Biochemist: A tryptophan on a target helix lies against two helices of this 71-residue minibinder. The target is phosphoglycerate mutase from Alphaproteobacteria.

Target sequence: MLETRWYFIRHAPVDNPEGRIYGASNPPANVSDLRSFEILAQRLPVNAVSVTSHLLRTHQTLESIENSGLKIKKPVIDKRLGEQDFGDWAGKTYDEAQKLFGESYNQFWLAPVSEKPPNGESFLEVLERVQTCVRELTLKFKGEDIICVAHGGPIRAALALALGLNGDQAMSFSIDNLSTTVIDYIHPENGFHGGWRVRGTNLPSV

Starting binder: RKRREPTPSGQLIIDATKRRARRVFSGLGFRDEGAIREFLDEADYRLSQKKEVDDLDVLFVAILARELALR

Structure prediction before any mutation:
């Protein structure tokens, strides 16, 4: 059977000494974990299609894997794979956001999947844009292996697509920095209607 | 089981997350202090195991607090 296999990699950690919300902000990754990149370069498929979001930390992570010995073609960059946009809360600590936004902040935490920060997006909106992207690229790269360096929100969205989960259920996955999540799409043929298969979630690099 | 010592920024996020979970419990009228303490201790332990607590980990704790409160 013809399948497209996604290897989702969550980008390397961001240095964040003040504990600030960064979401759709563009801080660089800390790429000092050379051992993880060596192991990723050995485990990931050769000749794969490479995909990243538009955010710097995904580009730096992919480049670090390449520098550890995996030949990487020029990646497809897709903005729909970016992390959840926390809007006006970006750049604040959680305590600062609590003080500045008061009741709208409190309301968000009672319904954190469907509510959104001012000028931001909800997790349901992340699900929609990521799942649209993943469906499109799965068909475009039919039969390929895809290395996709992305973020915690988008990887949860891809798992939710594969398993038919709602937003609350999607949040139940743990997706650590430099982990690999492997998802297949088995394309329709000869009476088989096609389907998703999750091969692993949050697999550690080391 | 041993609690990992988080970074200073990780500890700030964990502490804020625990305060926020208490607000979720209070906002839903959930008053079982024993269950609240157990929940907060487990959240603290789980988040302290991470090298980096991200914004989605924080959202998940709020969802779990809500689910417990609504049972």
């Amino acid at each position: 059977m013809l399948e497209t296999r996604w290897y989702f990699i969550r980008h390397a950690p961001v240095d964040n000494p003040e504990g600030r919300i960064y979401g759709a902000s563009n801080p660089p990754a800390n790429v000092s974990d050379l051992r993880s990149f060596e192991i990723l370069a050995q485990r990931l498929p050769v000749n794969a299609v490479s995909v990243t979001s538009h955010l710097l930390r995904t580009h730096q992570t992919l480049e670090s894997i390449e520098n550890s010995g995996l030949k990487i073609k020029k990646p497809v960059i897709d903005k729909r794979l970016g992390e959840q946009d926390f809007g006006d809360w970006a750049g604040k600590t959680y305590d600062e956001a609590q003080k500045l936004f008061g009741e709208s902040y409190n309301q968000f935490w009672l319904a954190p999947v469907s509510e959104k920060p001012p000028n931001g997006e909800s997790f349901l909106e992340v699900l929609e844009r990521v799942q649209t992207c993943v469906r499109e690229l799965t068909l475009k790269f039919k039969g390929e292996d895809i290395i996709c360096v992305a973020h915690g929100g988008p990887i949860r969205a891809a798992l939710a697509l594969a398993l038919g989960l709602n937003g609350d259920q999607a949040m139940s996955f743990s997706i650590d920095n430099l982990s690999t999540t492997v998802i297949d799409y088995i394309h329709p043929e000869n009476g088989f209607h096609g389907g998703w298969r999750v091969r692993g979630t949050n697999l550690p690099s080391v | 089981r041993k609690r990992r010592e988080p970074t200073p920024s990780g500890q700030l996020i964990i502490d804020a997350t625990k305060r926020r979970a208490r607000r979720v419990f209070s906002g839903l009228g959930f008053r079982d202090e024993g269950a609240i303490r157990e929940f907060l201790d487990e959240a603290d332990y789980r988040l302290s195991q991470k090298k980096e607590v991200d914004d989605l980990d924080v959202l998940f704790v709020a969802i779990l607090a809500r689910e417990l409160a609504l049972r």

How should I read the trials?

Structural biologist: The structures and effects on binding are all computed, so take them as plausible estimates rather than measurements. Each substitution changes the binder and is compared with the current lead, the best design so far. The residues it touches are the target's.

Biochemist: Take Leu59 to Tyr, in helix 3. The leucine rests against the target's Phe86, Phe108, Trp109 and Met171.

Structural biologist: It scores below the starting design. The variant cannot be placed reliably, but tyrosine may be too bulky or polar for this greasy pocket.

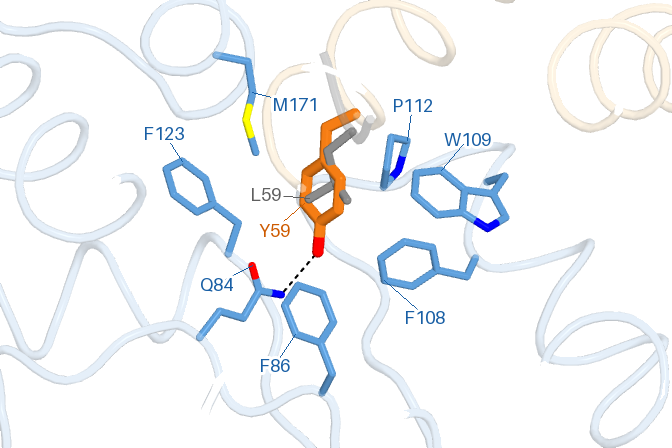
Leu59 to Tyr near target Phe86, Phe108 and Trp109, with the old side chain gray, the new one orange and target residues blue. Each close-up shows one of several predicted models, with close polar atoms joined by dashes; the text goes by what most predictions agree on, which may be fewer bonds.

Biochemist: And Arg66 to Lys, further along that helix, where arginine pairs with Asp168?

Structural biologist: The prediction is level, so arginine stays. Lysine touches Leu110 and hydrogen-bonds to its backbone, perhaps offsetting the lost salt bridge.

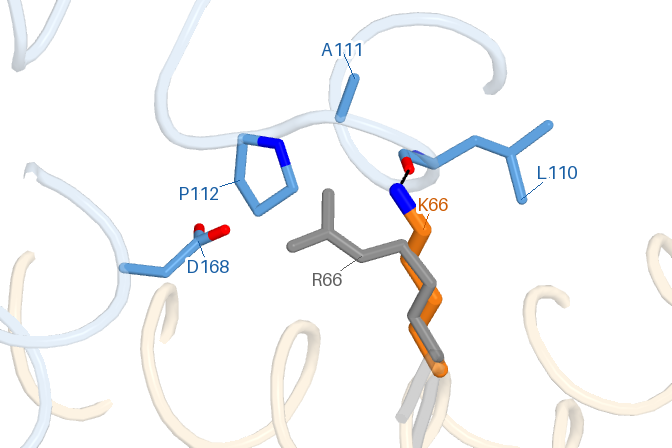
Arg66 to Lys, with target Leu110 and Asp168.

Biochemist: In helix 1, Arg19 forms a salt bridge with Asp95. What about Arg19 to Met?

Structural biologist: Predicted affinity is lower, and the pose is uncertain. Losing the charge pair is a plausible cause.

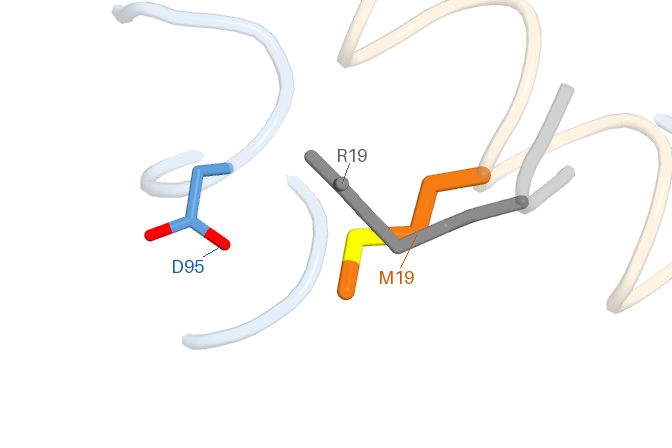
Arg19 to Met beside target Asp95.

Biochemist: What of Lys50 to Gly? This loop lysine hydrogen-bonds to Ser174 and pairs with Asp176.

Structural biologist: It comes out behind in the prediction, with no dependable placement. Glycine can make neither side-chain contact and may loosen the loop.

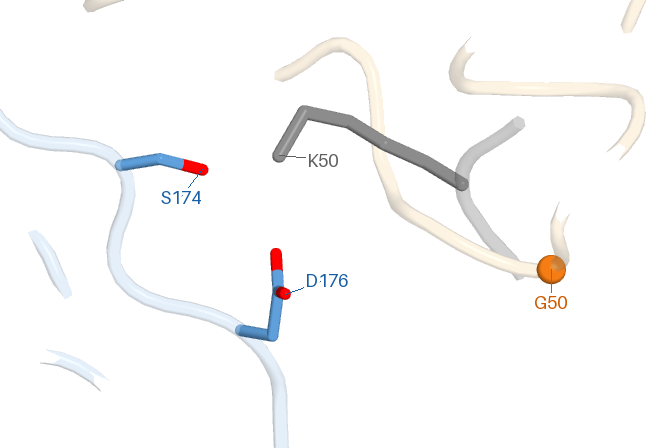
Lys50 to Gly, overlaid on the earlier pose, with target Ser174 and Asp176.

Biochemist: Ser9, in helix 1, touches Pro17 and hydrogen-bonds to the Asn16 backbone. How does Ser9 to Tyr fare?

Structural biologist: It scores far below the current lead. No trustworthy pose emerges, though I suspect the ring has no room against that target loop.

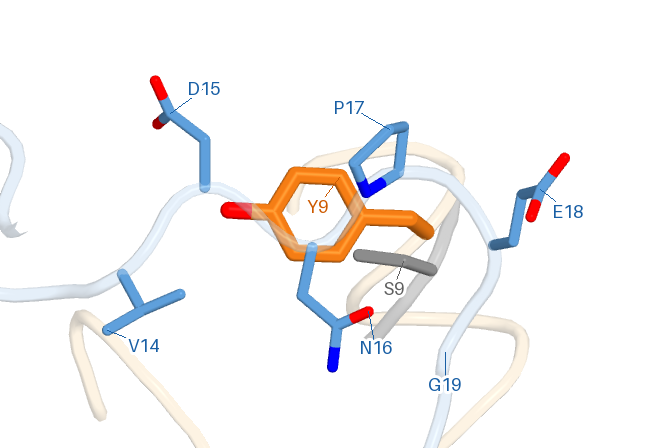
Ser9 to Tyr near target Asn16 and Pro17.

Biochemist: And Gly27 to Arg, in helix 1, where glycine makes no consistent contact?

Structural biologist: Predicted affinity is much higher, and this becomes the current lead. Arginine forms a salt bridge with Glu103 and lies against Asn106 and Leu110, apparently gaining surface that glycine cannot reach.

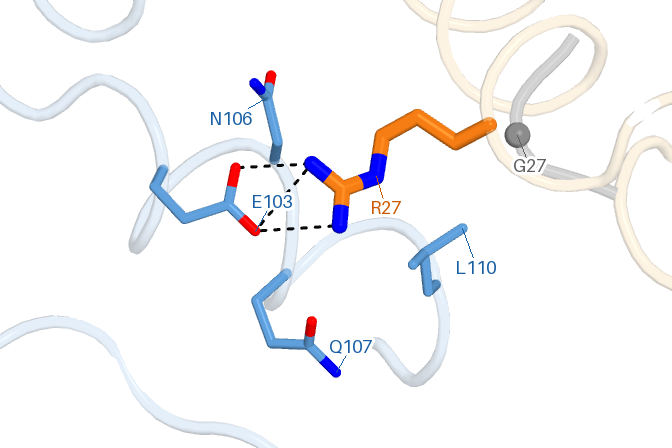
Gly27 to Arg, with target Glu103, Asn106 and Leu110.

Biochemist: A turn away, the binder's Arg23 hydrogen-bonds to Gln98 and leans on it. What does Arg23 to Gln do?

Structural biologist: It scores about the same and is not kept. Glutamine also bonds to Gln98, suggesting that charge is dispensable here.

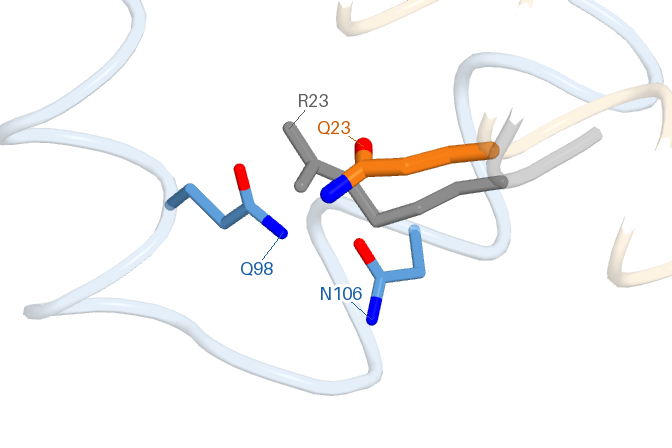
Arg23 to Gln near target Gln98 and Asn106.

Biochemist: Consider Asp55 to Tyr, in helix 3. The aspartate touches Phe86 and hydrogen-bonds to Tyr94.

Structural biologist: That variant is predicted to bind more weakly. Tyrosine bonds to Glu83 and contacts Gln84 and Phe86, but the Tyr94 bond disappears and neighboring contacts shift. Those changes may outweigh the added packing.

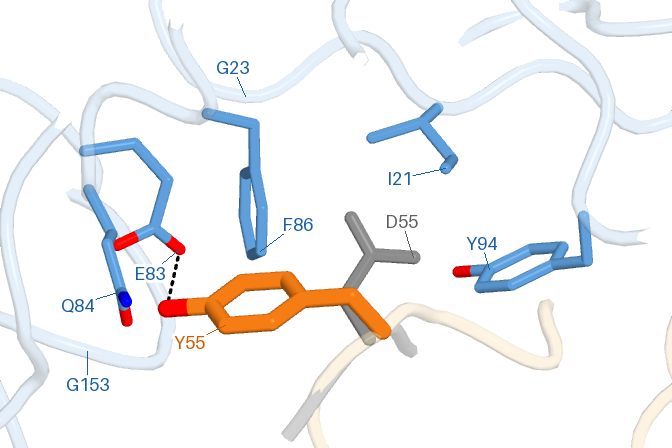
Asp55 to Tyr among target Glu83, Gln84, Phe86 and Tyr94.

Biochemist: What about Glu52 to Met? In the current lead, this loop glutamate only grazes Pro13, Val14 and Asn177.

Structural biologist: It comes out far behind in the prediction. Methionine settles against Pro13, Val14 and Tyr22, while the binder's Leu12 loses contact with Glu18. The local contacts don't explain so large a drop.

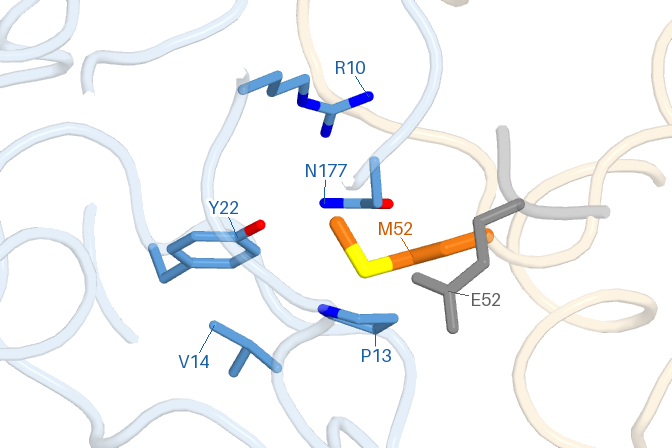
Glu52 to Met, with target Pro13, Val14 and Tyr22.

Biochemist: And Ser9 to Gly? Serine still touches Pro17 and bonds to the Asn16 backbone.

Structural biologist: It scores far above the current lead and replaces it. Glycine makes a backbone-to-backbone hydrogen bond with Pro17. Elsewhere, the binder's Ile13 reaches Tyr94 and its Glu52 bonds to the Val14 backbone. Removing the side chain probably lets the helix sit closer.

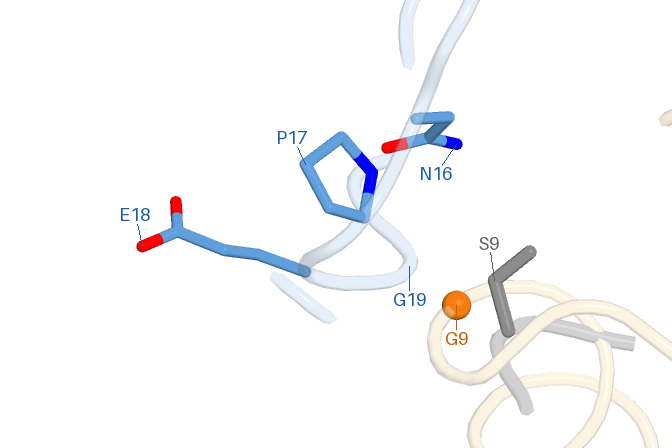
Ser9 to Gly beside target Asn16 and Pro17.

Biochemist: Then Gly9 to Trp, at that backbone contact with Pro17?

Structural biologist: Predicted affinity is much lower. Tryptophan lies against Asp15, Asn16 and Pro17, but the backbone bond goes, as does the contact between binder Leu12 and Glu18. As with tyrosine, bulk seems to hold the helix away.

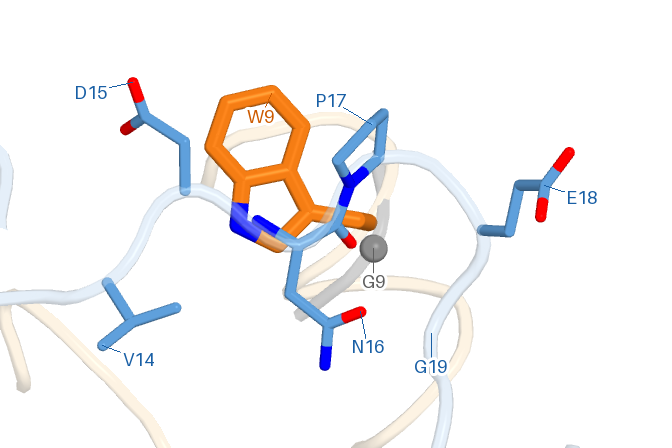
Gly9 to Trp near target Asp15, Asn16 and Pro17.

Biochemist: How does Arg19 to Met fare in the current lead, where arginine still pairs with Asp95?

Structural biologist: It again comes out behind in the prediction. Methionine finds no lasting partner, which supports a role for the salt bridge.

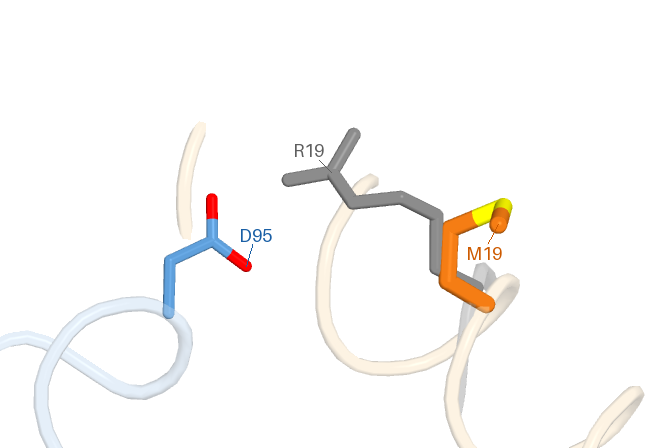
Arg19 to Met, with target Asp95.

Biochemist: Leu56, in helix 3, nestles among Phe123, Gly153, Arg156 and Met171. What about Leu56 to Gln?

Structural biologist: Predicted affinity hardly changes, so leucine stays. Glutamine keeps those contacts and adds hydrogen bonds to Gln84 and the Gly153 backbone. These may only repay the cost of taking its amide out of water.

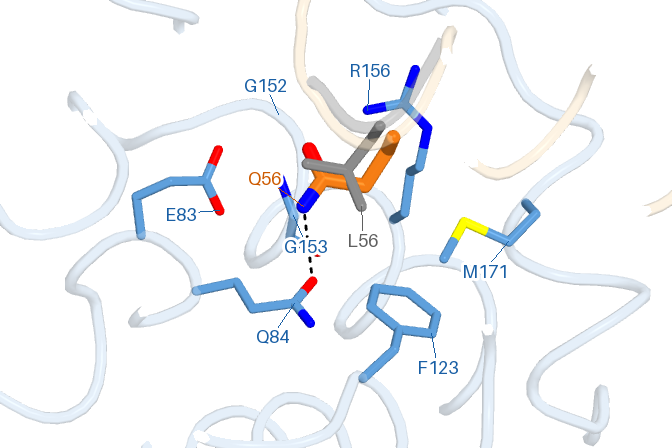
Leu56 to Gln among target Gln84, Phe123, Gly153 and Met171.

Biochemist: And Glu52 to Met in this background? Glutamate now pairs with Arg10, touches Pro13, and hydrogen-bonds to Asn177 and the Val14 backbone.

Structural biologist: It scores below the current lead. Methionine merely rests on Pro13 and Val14. This site seems to prefer a carboxylate, although the earlier drop comes without these polar contacts in view.

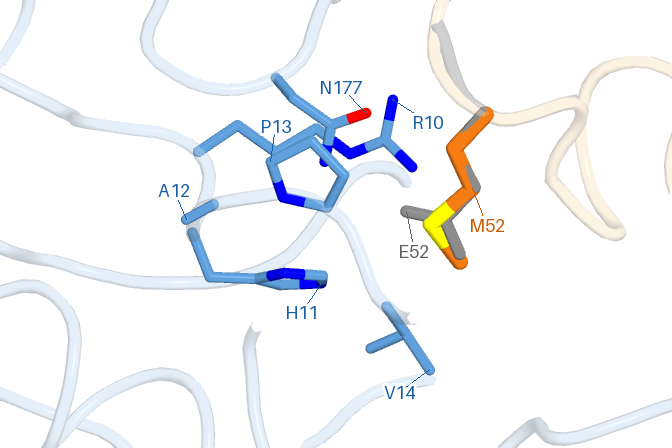
Glu52 to Met near target Arg10, Pro13, Val14 and Asn177.

Biochemist: What of Arg20 to Ile, in helix 1? Arginine lies against Tyr94 and Trp109 and hydrogen-bonds to Tyr105.

Structural biologist: It is predicted to bind more tightly and becomes the current lead. Isoleucine fits against Tyr94, Tyr105 and Trp109, and the binder's Ala16 also meets Tyr94. A compact hydrophobic side chain probably suits this aromatic patch better than a flexible, charged one.

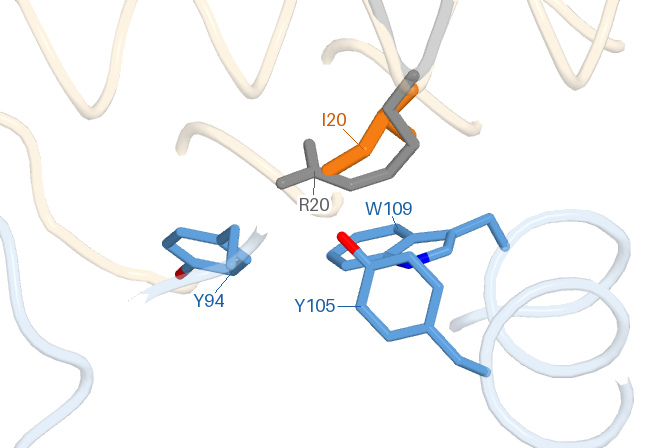
Arg20 to Ile, with target Tyr94, Tyr105 and Trp109.

Biochemist: The binder's loop residue Asp54 touches Arg10 and pairs with Arg156. What does Asp54 to Ser do?

Structural biologist: The two come out about even in the prediction, and aspartate stays. Serine only brushes Arg10, so the salt bridge seems to add little, perhaps because the binder's Asp57 also pairs with Arg156.

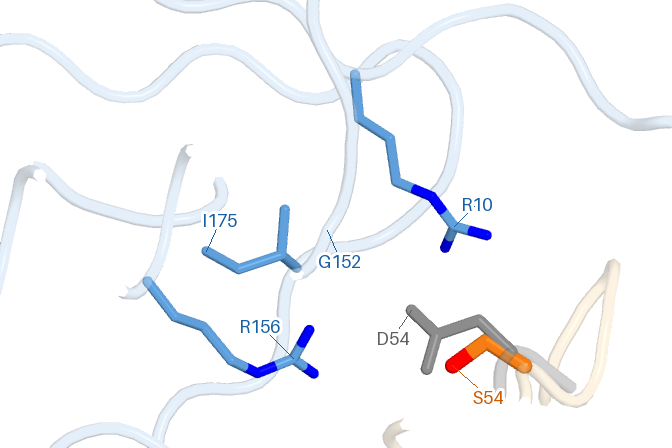
Asp54 to Ser near target Arg10 and Arg156.

Biochemist: And Leu59 to Met? Leucine now contacts Phe86, Phe108, Trp109, Pro112 and Met171.

Structural biologist: It scores roughly level and is not kept. Methionine touches the same residues, presumably because a flexible, nonpolar chain adapts to the pocket better than tyrosine does.

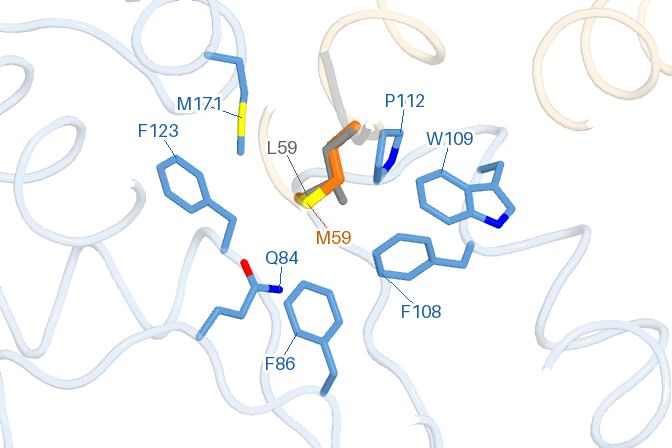
Leu59 to Met among target Phe86, Phe108, Trp109, Pro112 and Met171.

Biochemist: Which design is best overall?

Structural biologist: The one combining Ser9 to Gly, Arg20 to Ile and Gly27 to Arg. It scores far above the start, with a confidently predicted interface.

Its sequence: RKRREPTPGGQLIIDATKRIARRVFSRLGFRDEGAIREFLDEADYRLSQKKEVDDLDVLFVAILARELALR

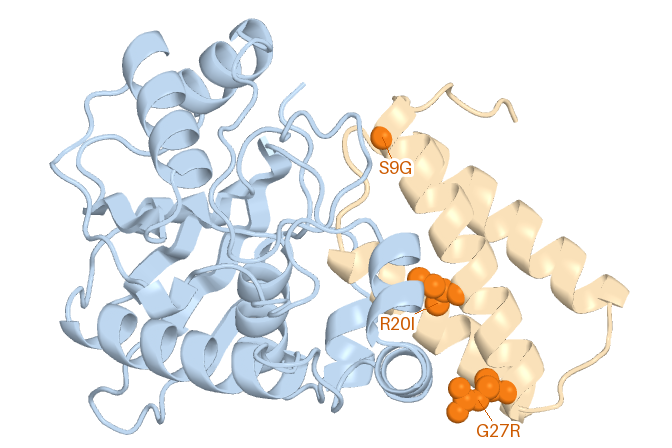
The whole complex, with the target pale blue, the binder pale orange and the substitutions at positions 9, 20 and 27 as orange spheres.

Biochemist: So what does this target want from a binder?

Structural biologist: The predictions favor a hydrophobic center around the target's Trp109, covered by the binder's Ile20, Val24, Val58, Leu59 and Ala62. Of those, only positions 20 and 59 are varied here: isoleucine is preferred to arginine at 20, and leucine or methionine suits 59. Glycine is favored at binder position 9, where the backbone meets the target's Pro17.

Around that center, they favor complementary charges: binder Arg19 with target Asp95, Arg27 with Glu103, Lys50 with Asp176, and Glu52 with Arg10. Binder positions 23, 54, 56 and 66 each tolerate the one alternative tried. The predictions argue against large rings at binder positions 9, 55 and 59, and against trading the charges at 19, 50 and 52 for nonpolar residues.